Researcher: The target is the HTH deoR-type domain-containing protein from Limosilactobacillus ingluviei.

Target sequence: MSDKLLRRVVRDARLAKNEQAAWNLIERYLQQHQYLTTPEAVKLVGKSAATTRRYLNKYVALGWLAKQGGNRDRTYHLVK

Starting binder: HISKEEMRRRMLELFERTVRRLARRHGVPDAELYIRILRRPYERFIDALIRNPDAEERREDKDELFQIAYDYAAGLFLALHRELRAMQ

Modelled complex:
């Protein structure tokens, strides 16, 4: 299996369009603010809380965000 | 309560079932080849997904984590299928 083929496969599997749009908003916000809370992300993304949390967990799994705190005081920040 | 290792095992079972089902639907005769190719990127993703410093504090719905894992397995399948079909 070509490494180039596999990298394309992984790249193409990462985000659907809605997930990319939400990421663009979150990334821009975090370039100007150190931390993002879940309620702020819900407002920013404009989706349900469940959908927004699913997106945030995916961005963490992709290595783009780090999270800290518990469910009550959860914050996210960009991974450098 | 499911341990991280048990969750990982179930996500790997889910991955294999998902790939085999999608292979049948898309007319891919060698689902096992797809599983071999996609397993490592899938494992990296789910290991990051279930690695949560506060996992014990509040269970997010476990169904949410499995839904994310399913979506990624399906995405990997469809992306690989598209690439291989384009080579023919």
């Amino acid at each position: 299996m070509s490494d180039k083929l596999l990298r394309r496969v992984v790249r193409d599997a990462r985000l659907a369009k809605n997930e990319q749009a939400a990421w663009n908003l979150i990334e821009r916000y975090l370039q100007q603010h150190q931390y993002l809370t879940t309620p702020e992300a819900v407002k920013l993304v404009g989706k349900s809380a469940a959908t927004t949390r699913r997106y945030l967990n995916k961005y963490v799994a992709l290595g783009w965000l780090a999270k800290q705190g518990g469910n009550r005081d959860r914050t996210y920040h960009l991974v450098k | 309560h499911i341990s991280k290792e048990e969750m990982r095992r179930r996500m790997l079972e889910l991955f294999e079932r998902t790939v085999r089902r999608l292979a049948r639907r898309h007319g891919v005769p060698d689902a096992e080849l797809y599983i071999r190719i996609l397993r490592r990127p899938y494992e990296r993703f789910i290991d990051a997904l279930i690695r949560n410093p506060d996992a014990e504090e509040r269970r997010e719905d476990k169904d949410e984590l499995f839904q994310i894992a399913y979506d990624y397995a399906a995405g990997l399948f469809l992306a690989l299928h598209r690439e291989l079909r384009a080579m023919q």

Modeller: All the structures and binding outcomes here are computed predictions, with no laboratory measurement behind them.

Researcher: In helix 2 of the binder, N52 rests against target K67, and in helix 4, A79 sits on target V9. Are N52Q and A79V together expected to increase affinity?

Modeller: No; a decrease is expected, so the starting design remains the parent. The variant has no reliable placement on the target. Both side chains grow, and branched valine may crowd target V9, but either mutation could be responsible.

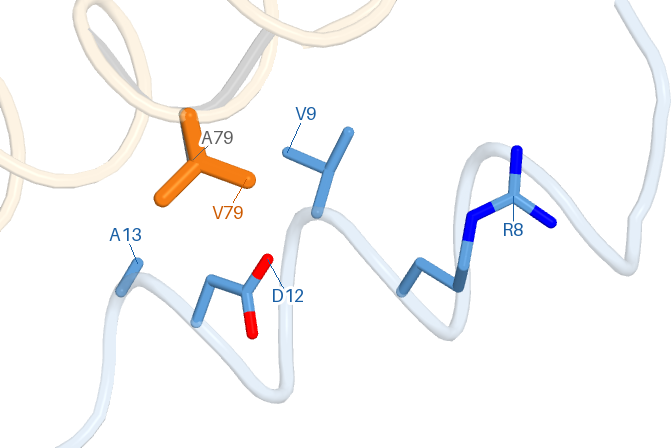
Binder A79V, overlaid on the parent's pose near target R8, V9, D12 and A13, with the old side chain gray, the new one orange and target residues blue. In every panel, a dashed line is a polar contact in that particular model; the text follows the consensus of the predictions, so the two can differ.

Researcher: In binder helix 3, E57 has no steady partner and R58 lies against target N71. What are E57S and R58K likely to do to binding?

Modeller: Likely nothing, and the parent stays. S57 finds no partner either, K58 only grazes target N71, and binder D71 now sits near the like-charged target E19. The arginine's contact seems to contribute little.

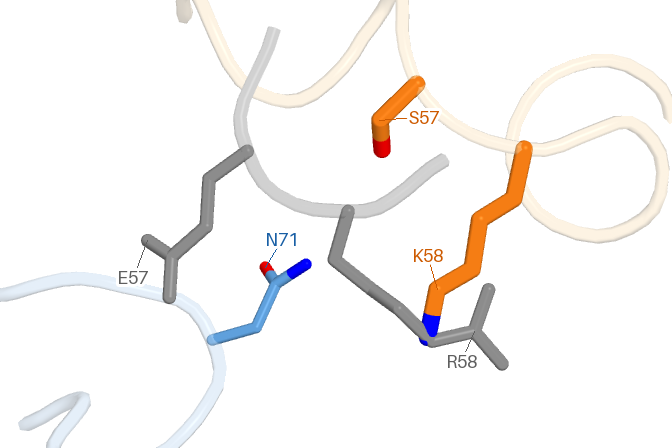
Binder E57S and R58K near target N71, with the parent overlaid on the new pose.

Researcher: Binder D61, in the loop between helices 3 and 4, makes no lasting target contact. Does D61Y improve predicted binding?

Modeller: Yes, greatly, and this variant becomes the parent. Y61 lies against target R53. An aromatic ring suits arginine's flat, charged end and its hydrocarbon stem, which may explain the gain. Nearby, binder N52 meets target V60, binder E57 forms a salt bridge with target R74, and binder E60 hydrogen-bonds to target N71, suggesting that the whole region seats better. Binder E83 loses its packing against target R8.

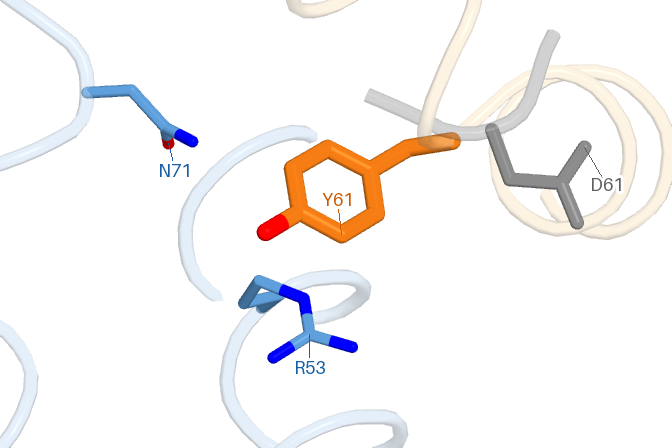
Binder D61Y beside target R53 and N71.

Researcher: In binder helix 4, Y70 has no steady target contact, while A79 now touches target V9 and D12. Are Y70A and A79R expected to raise affinity?

Modeller: No; a large decrease is expected, and neither is kept. No dependable bound structure emerges. Arginine may be too big for alanine's place, and removing the tyrosine could also disturb the binder's fold.

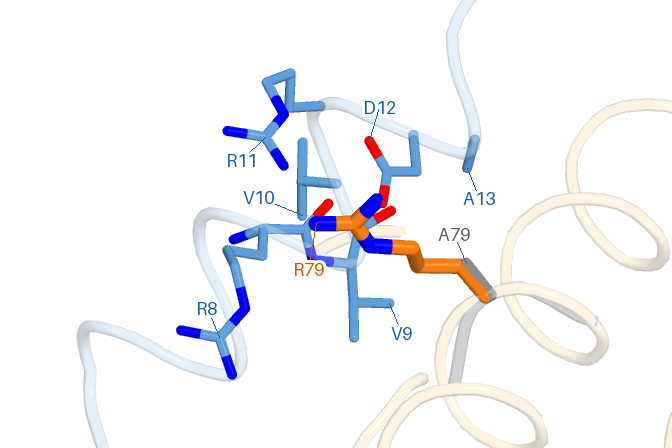
Binder A79R, overlaid on the parent's pose beside target residues R8 through A13.

Researcher: Binder A48, in helix 2, touches target A61. Binder E64, in helix 4, lies against target A50 and R54 and forms a salt bridge with target R53. What are A48L and E64W likely to do?

Modeller: Likely diminish binding sharply, so the parent stands. L48 and W64 keep those packing partners, but the salt bridge goes. So do binder E60's hydrogen bond to target N71 and binder Q67's contact with target R54, although binder E83 gains packing with target R8 and V9. Removing an acid beside two arginines is a plausible cost; the bulkier leucine may also contribute.

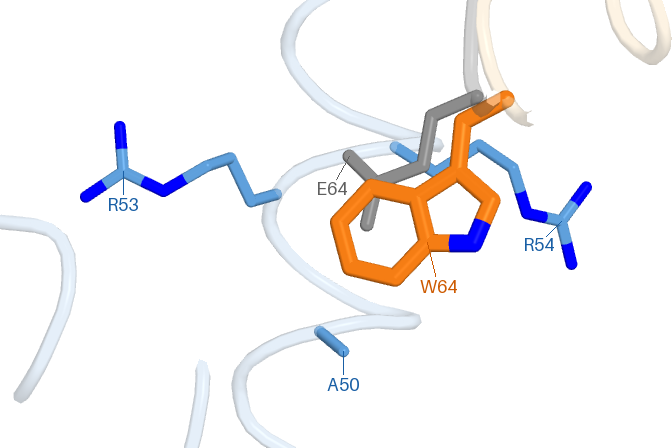
Binder E64W beside target A50, R53 and R54.

Researcher: Binder Y42, in helix 2, has no regular target partner, and I68, in helix 4, touches target R54 and K58. Do Y42F and I68V improve modelled binding?

Modeller: Yes, and both carry forward. F42 still has no partner, and V68 keeps the same neighbours. Binder L49 and L65 now reach target N57, while binder N52 shifts from target V60 to K67. Trimming a hydroxyl and a methyl group may let the helices settle more snugly, though their effects can't be separated.

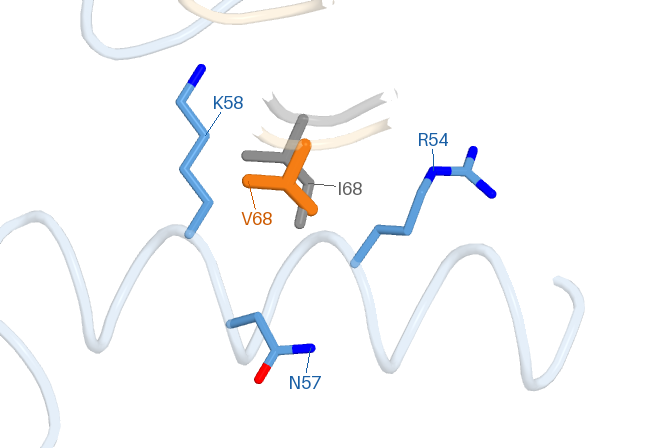
Binder I68V beside target R54, N57 and K58.

Researcher: Binder E60, in helix 3, hydrogen-bonds to target N71, and binder A79 rests on target V9 and D12. Is higher affinity expected from E60Q with A79R?

Modeller: No; a steep drop is expected, and the parent is unchanged. The variant can't be placed with confidence. Glutamine can still form hydrogen bonds, so suspicion falls more on the arginine.

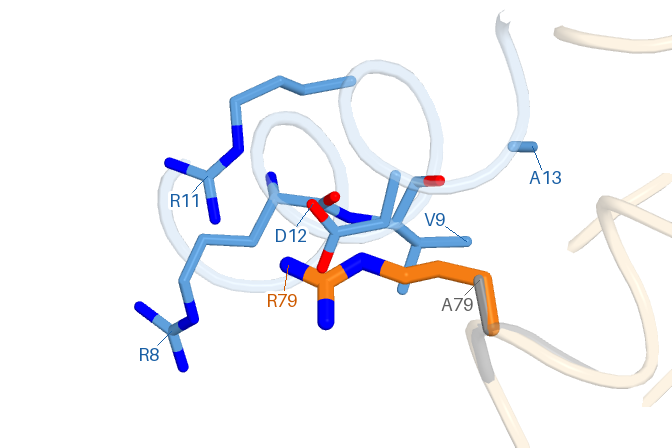
Binder A79R from the paired variant, overlaid on the parent's pose near target R8, V9, R11, D12 and A13.

Researcher: What's A79R alone likely to do, at that same contact with target V9 and D12?

Modeller: Likely diminish binding greatly, so it is dropped. Again there is no trustworthy bound arrangement, and this time one mutation is enough. Arginine could in principle pair with target D12, but the helices probably approach too closely to fit it, and target R8 may repel it. A shortage of room would also fit the A79V variant.

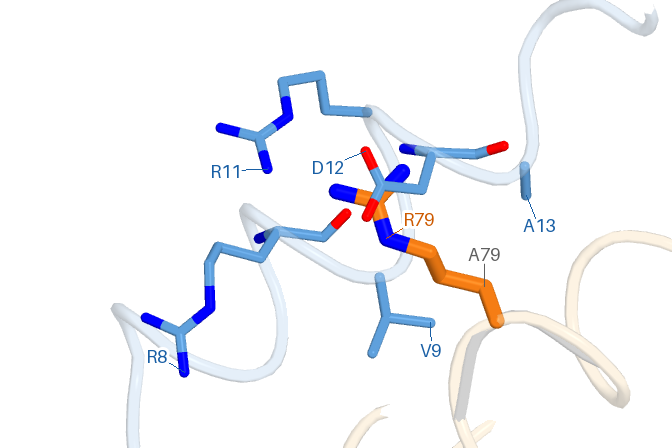
Binder A79R alone, overlaid on the parent's pose near target R8, V9, R11, D12 and A13.

Researcher: Binder R44, in helix 2, has no steady target contact. Does R44E, combined with A79R facing target V9 and D12, improve predicted binding?

Modeller: No, it is predicted to make binding much worse, and the parent stays. The binder's placement remains uncertain. Reversing a charge elsewhere presumably does nothing to relieve crowding at binder position 79.

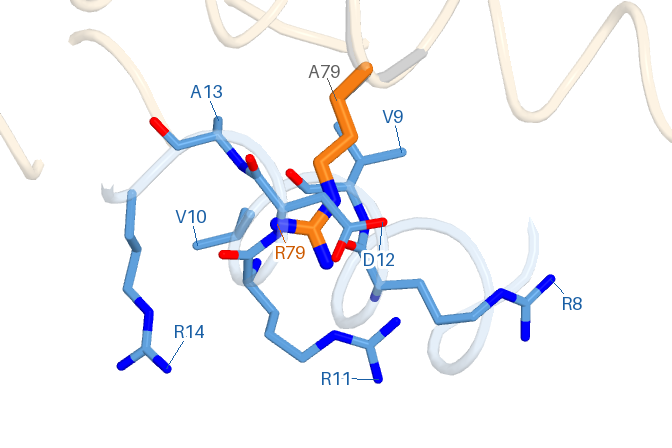
Binder A79R, overlaid on the parent's pose beside target residues R8 through R14.

Researcher: Binder G75, in helix 4, just brushes target A13, and binder E60 has its hydrogen bond to target N71. Are E60Q and G75N expected to increase affinity?

Modeller: No; a large loss is expected, and both are discarded. No convincing complex is predicted. Binder position 75 lies one helical turn from 79, so a side chain there may obstruct the same close approach. But E60Q also appears in another much poorer variant, and it can't be cleared.

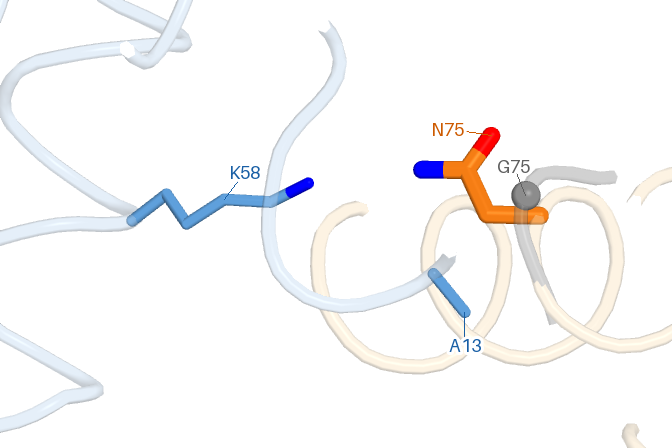
Binder G75N with target A13 and K58.

Researcher: Neither binder L14, in helix 1, nor L33, in helix 2, consistently touches the target. What are L14I and L33R likely to do to binding?

Modeller: Likely nothing, so the parent is retained. Neither new side chain engages the target, which probably explains the tolerance.

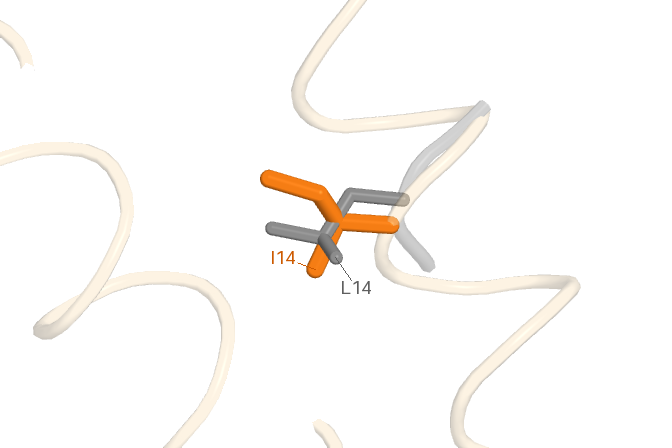
Binder L14I, with no target residue close enough to draw.

Researcher: In binder helix 2, F45 nestles against target K58, A61 and L62, and binder A48 touches target A61. Do F45Y and A48S improve computed binding?

Modeller: No, it comes out far worse, and neither is kept. Y45 retains target A61 and L62 but loses K58, while S48 only skims target V60 and A61. Binder N52 also loses its contact with target K67. Each mutation brings a hydroxyl to a largely nonpolar patch, where shedding water probably costs more than it returns.

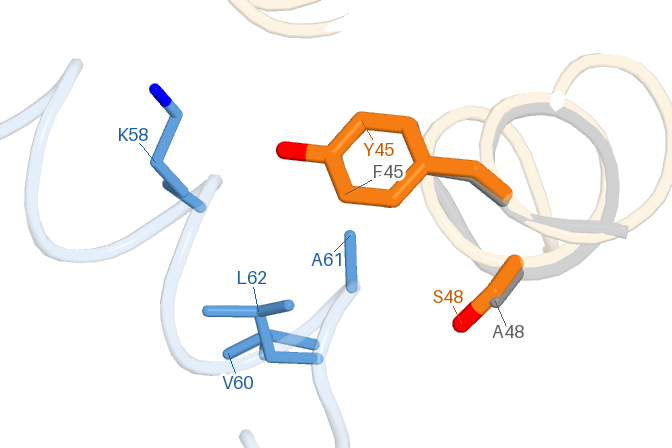
Binder F45Y and A48S beside target K58, V60, A61 and L62.

Researcher: Binder P41, in helix 2, touches target L6 and V10, while binder K62, at the start of helix 4, has no steady partner. Are P41E and K62P expected to raise affinity?

Modeller: Yes, an increase is expected, and this is the new parent. E41 keeps only target V10, and P62 has no partner. The backbone of binder E56 gains a hydrogen bond to target N71, and binder E57 gains one to target N57. Binder A79 adds target A13, while binder L76 loses target V10. Proline tends to strain the middle of a helix but suits its start, so either mutation may help through backbone shape.

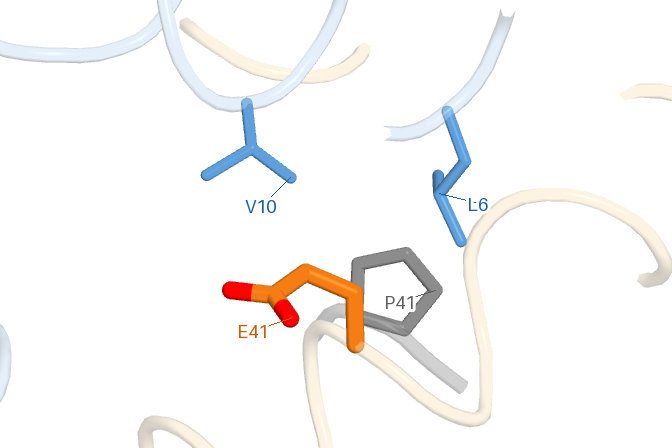
Binder P41E beside target L6 and V10.

Researcher: Binder E13, in helix 1, and P53, in the loop after helix 2, both lack lasting target contacts. What are E13R and P53A likely to do to binding?

Modeller: Likely enhance it, and both join the parent. Neither new residue engages the target, but binder N52 regains target V60 and binder Y61 reaches target N71. A more pliable loop might allow that, though the contacts don't establish the cause.

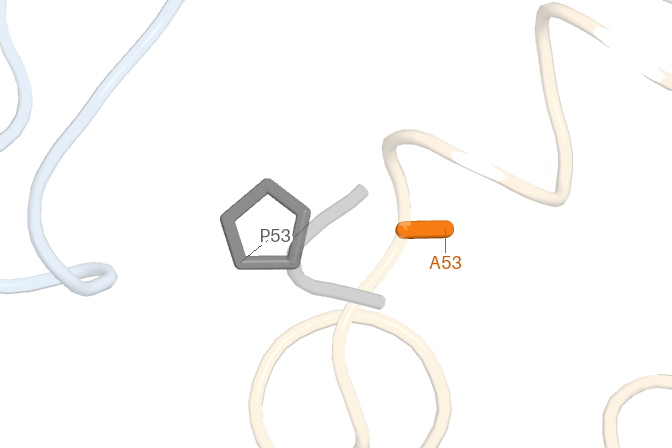
Binder P53A, with the parent overlaid on the new pose and no target residue near enough to draw.

Researcher: Binder E56, in helix 3, holds target N71 through packing and hydrogen bonds involving both backbones. Binder L65, in helix 4, now only grazes target N57. Do E56A and L65K improve predicted binding?

Modeller: No, the prediction is worse, so the parent stays. A56 scarcely reaches target N71. K65 lies against target N57 and hydrogen-bonds to it, but brings a positive charge near target K67. Binder L49 and E57 lose their links to target N57, and binder Y61 loses target N71. Both the looser hold on N71 and charge repulsion could contribute.

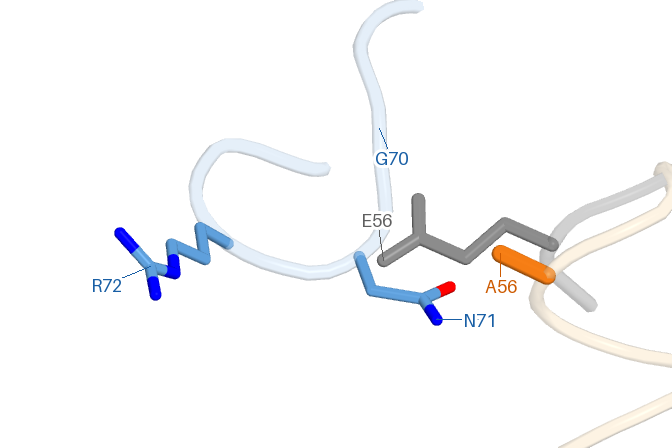
Binder E56A beside target G70, N71 and R72.

Researcher: Binder E57 hydrogen-bonds to target N57 and forms salt bridges with target K67 and R74. Binder Y61 touches target R53 and N71. Are E57D and Y61F expected to increase affinity?

Modeller: No; little change is expected, and the parent is kept. D57 preserves both salt bridges without the hydrogen bond, and F61 keeps target R53 but not N71. Binder E56's backbone also loses its bond to target N71. The negative charge and the ring appear to matter more than those finer contacts.

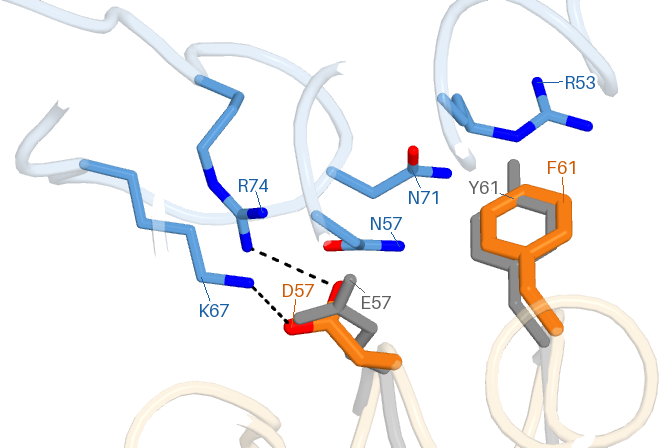
Binder E57D and Y61F among target R53, N57, K67, N71 and R74.

Researcher: Starting from those same parent contacts, what are E57W and Y61W likely to do to binding?

Modeller: Likely diminish it severely, so neither is adopted. W57 lies against target R53, N57 and R74, but the salt bridges and hydrogen bond are gone. W61 keeps target R53 and N71, and binder E64 and L65 gain packing with target R53 and N57, respectively. Extra contact apparently can't replace charge pairing, although the larger ring at binder position 61 may share the blame.

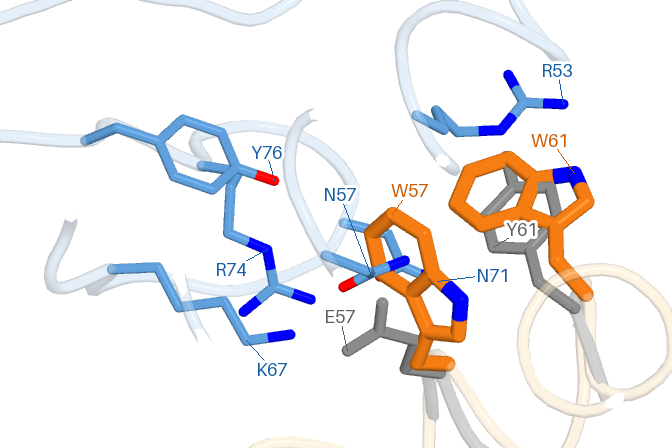
Binder E57W and Y61W among target R53, N57, K67, N71, R74 and Y76.

Researcher: Which design comes out best overall?

Modeller: The one carrying E13R, P41E, Y42F, P53A, D61Y, K62P and I68V. It is predicted to bind far better than the starting design, and its interface is modelled with confidence.

Final binder: HISKEEMRRRMLRLFERTVRRLARRHGVPDAELYIRILRREFERFIDALIRNADAEERREYPDELFQVAYDYAAGLFLALHRELRAMQ

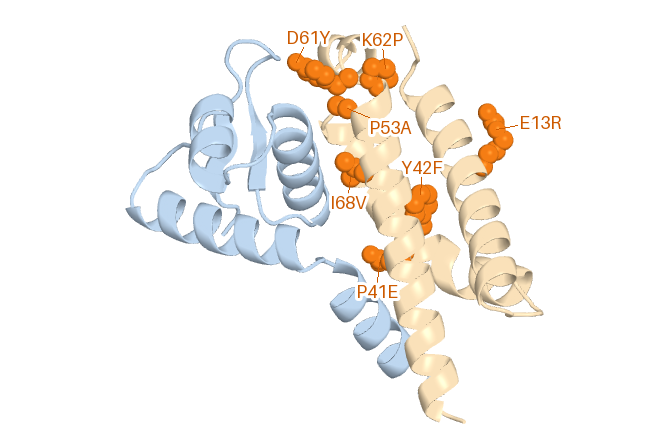
The whole final complex, with the target pale blue, the binder pale orange and side chains that differ from the start shown as orange spheres.

Researcher: What does this target want from a binder?

Modeller: Around its basic residues, the predictions favor a ring flanked by acids. Binder position 61 suits tyrosine, and apparently phenylalanine, against target R53. An acid at binder 57 pairs with target K67 and R74, binder E64 pairs with target R53, and binder E56 holds target N71.

Across target R54 to L62, they favor nonpolar side chains, as in binder F45, A48, L49 and V68. Against target V9, D12 and A13, they favor very small ones: alanine at binder 79 and probably glycine at 75. Binder L76 and L80 pack alongside, and binder E83 pairs with target R8. Proline placement may matter too, with the favored design having one at binder 62 and none at 41 or 53.

The clearest thing to avoid in the binder is arginine at 79. Paired mutations also argue, less directly, against other growth at 75 or 79, hydroxyls at 45 and 48, tryptophan replacing the acids at 57 or 64, alanine at 56, and a positive charge at 65 near target K67.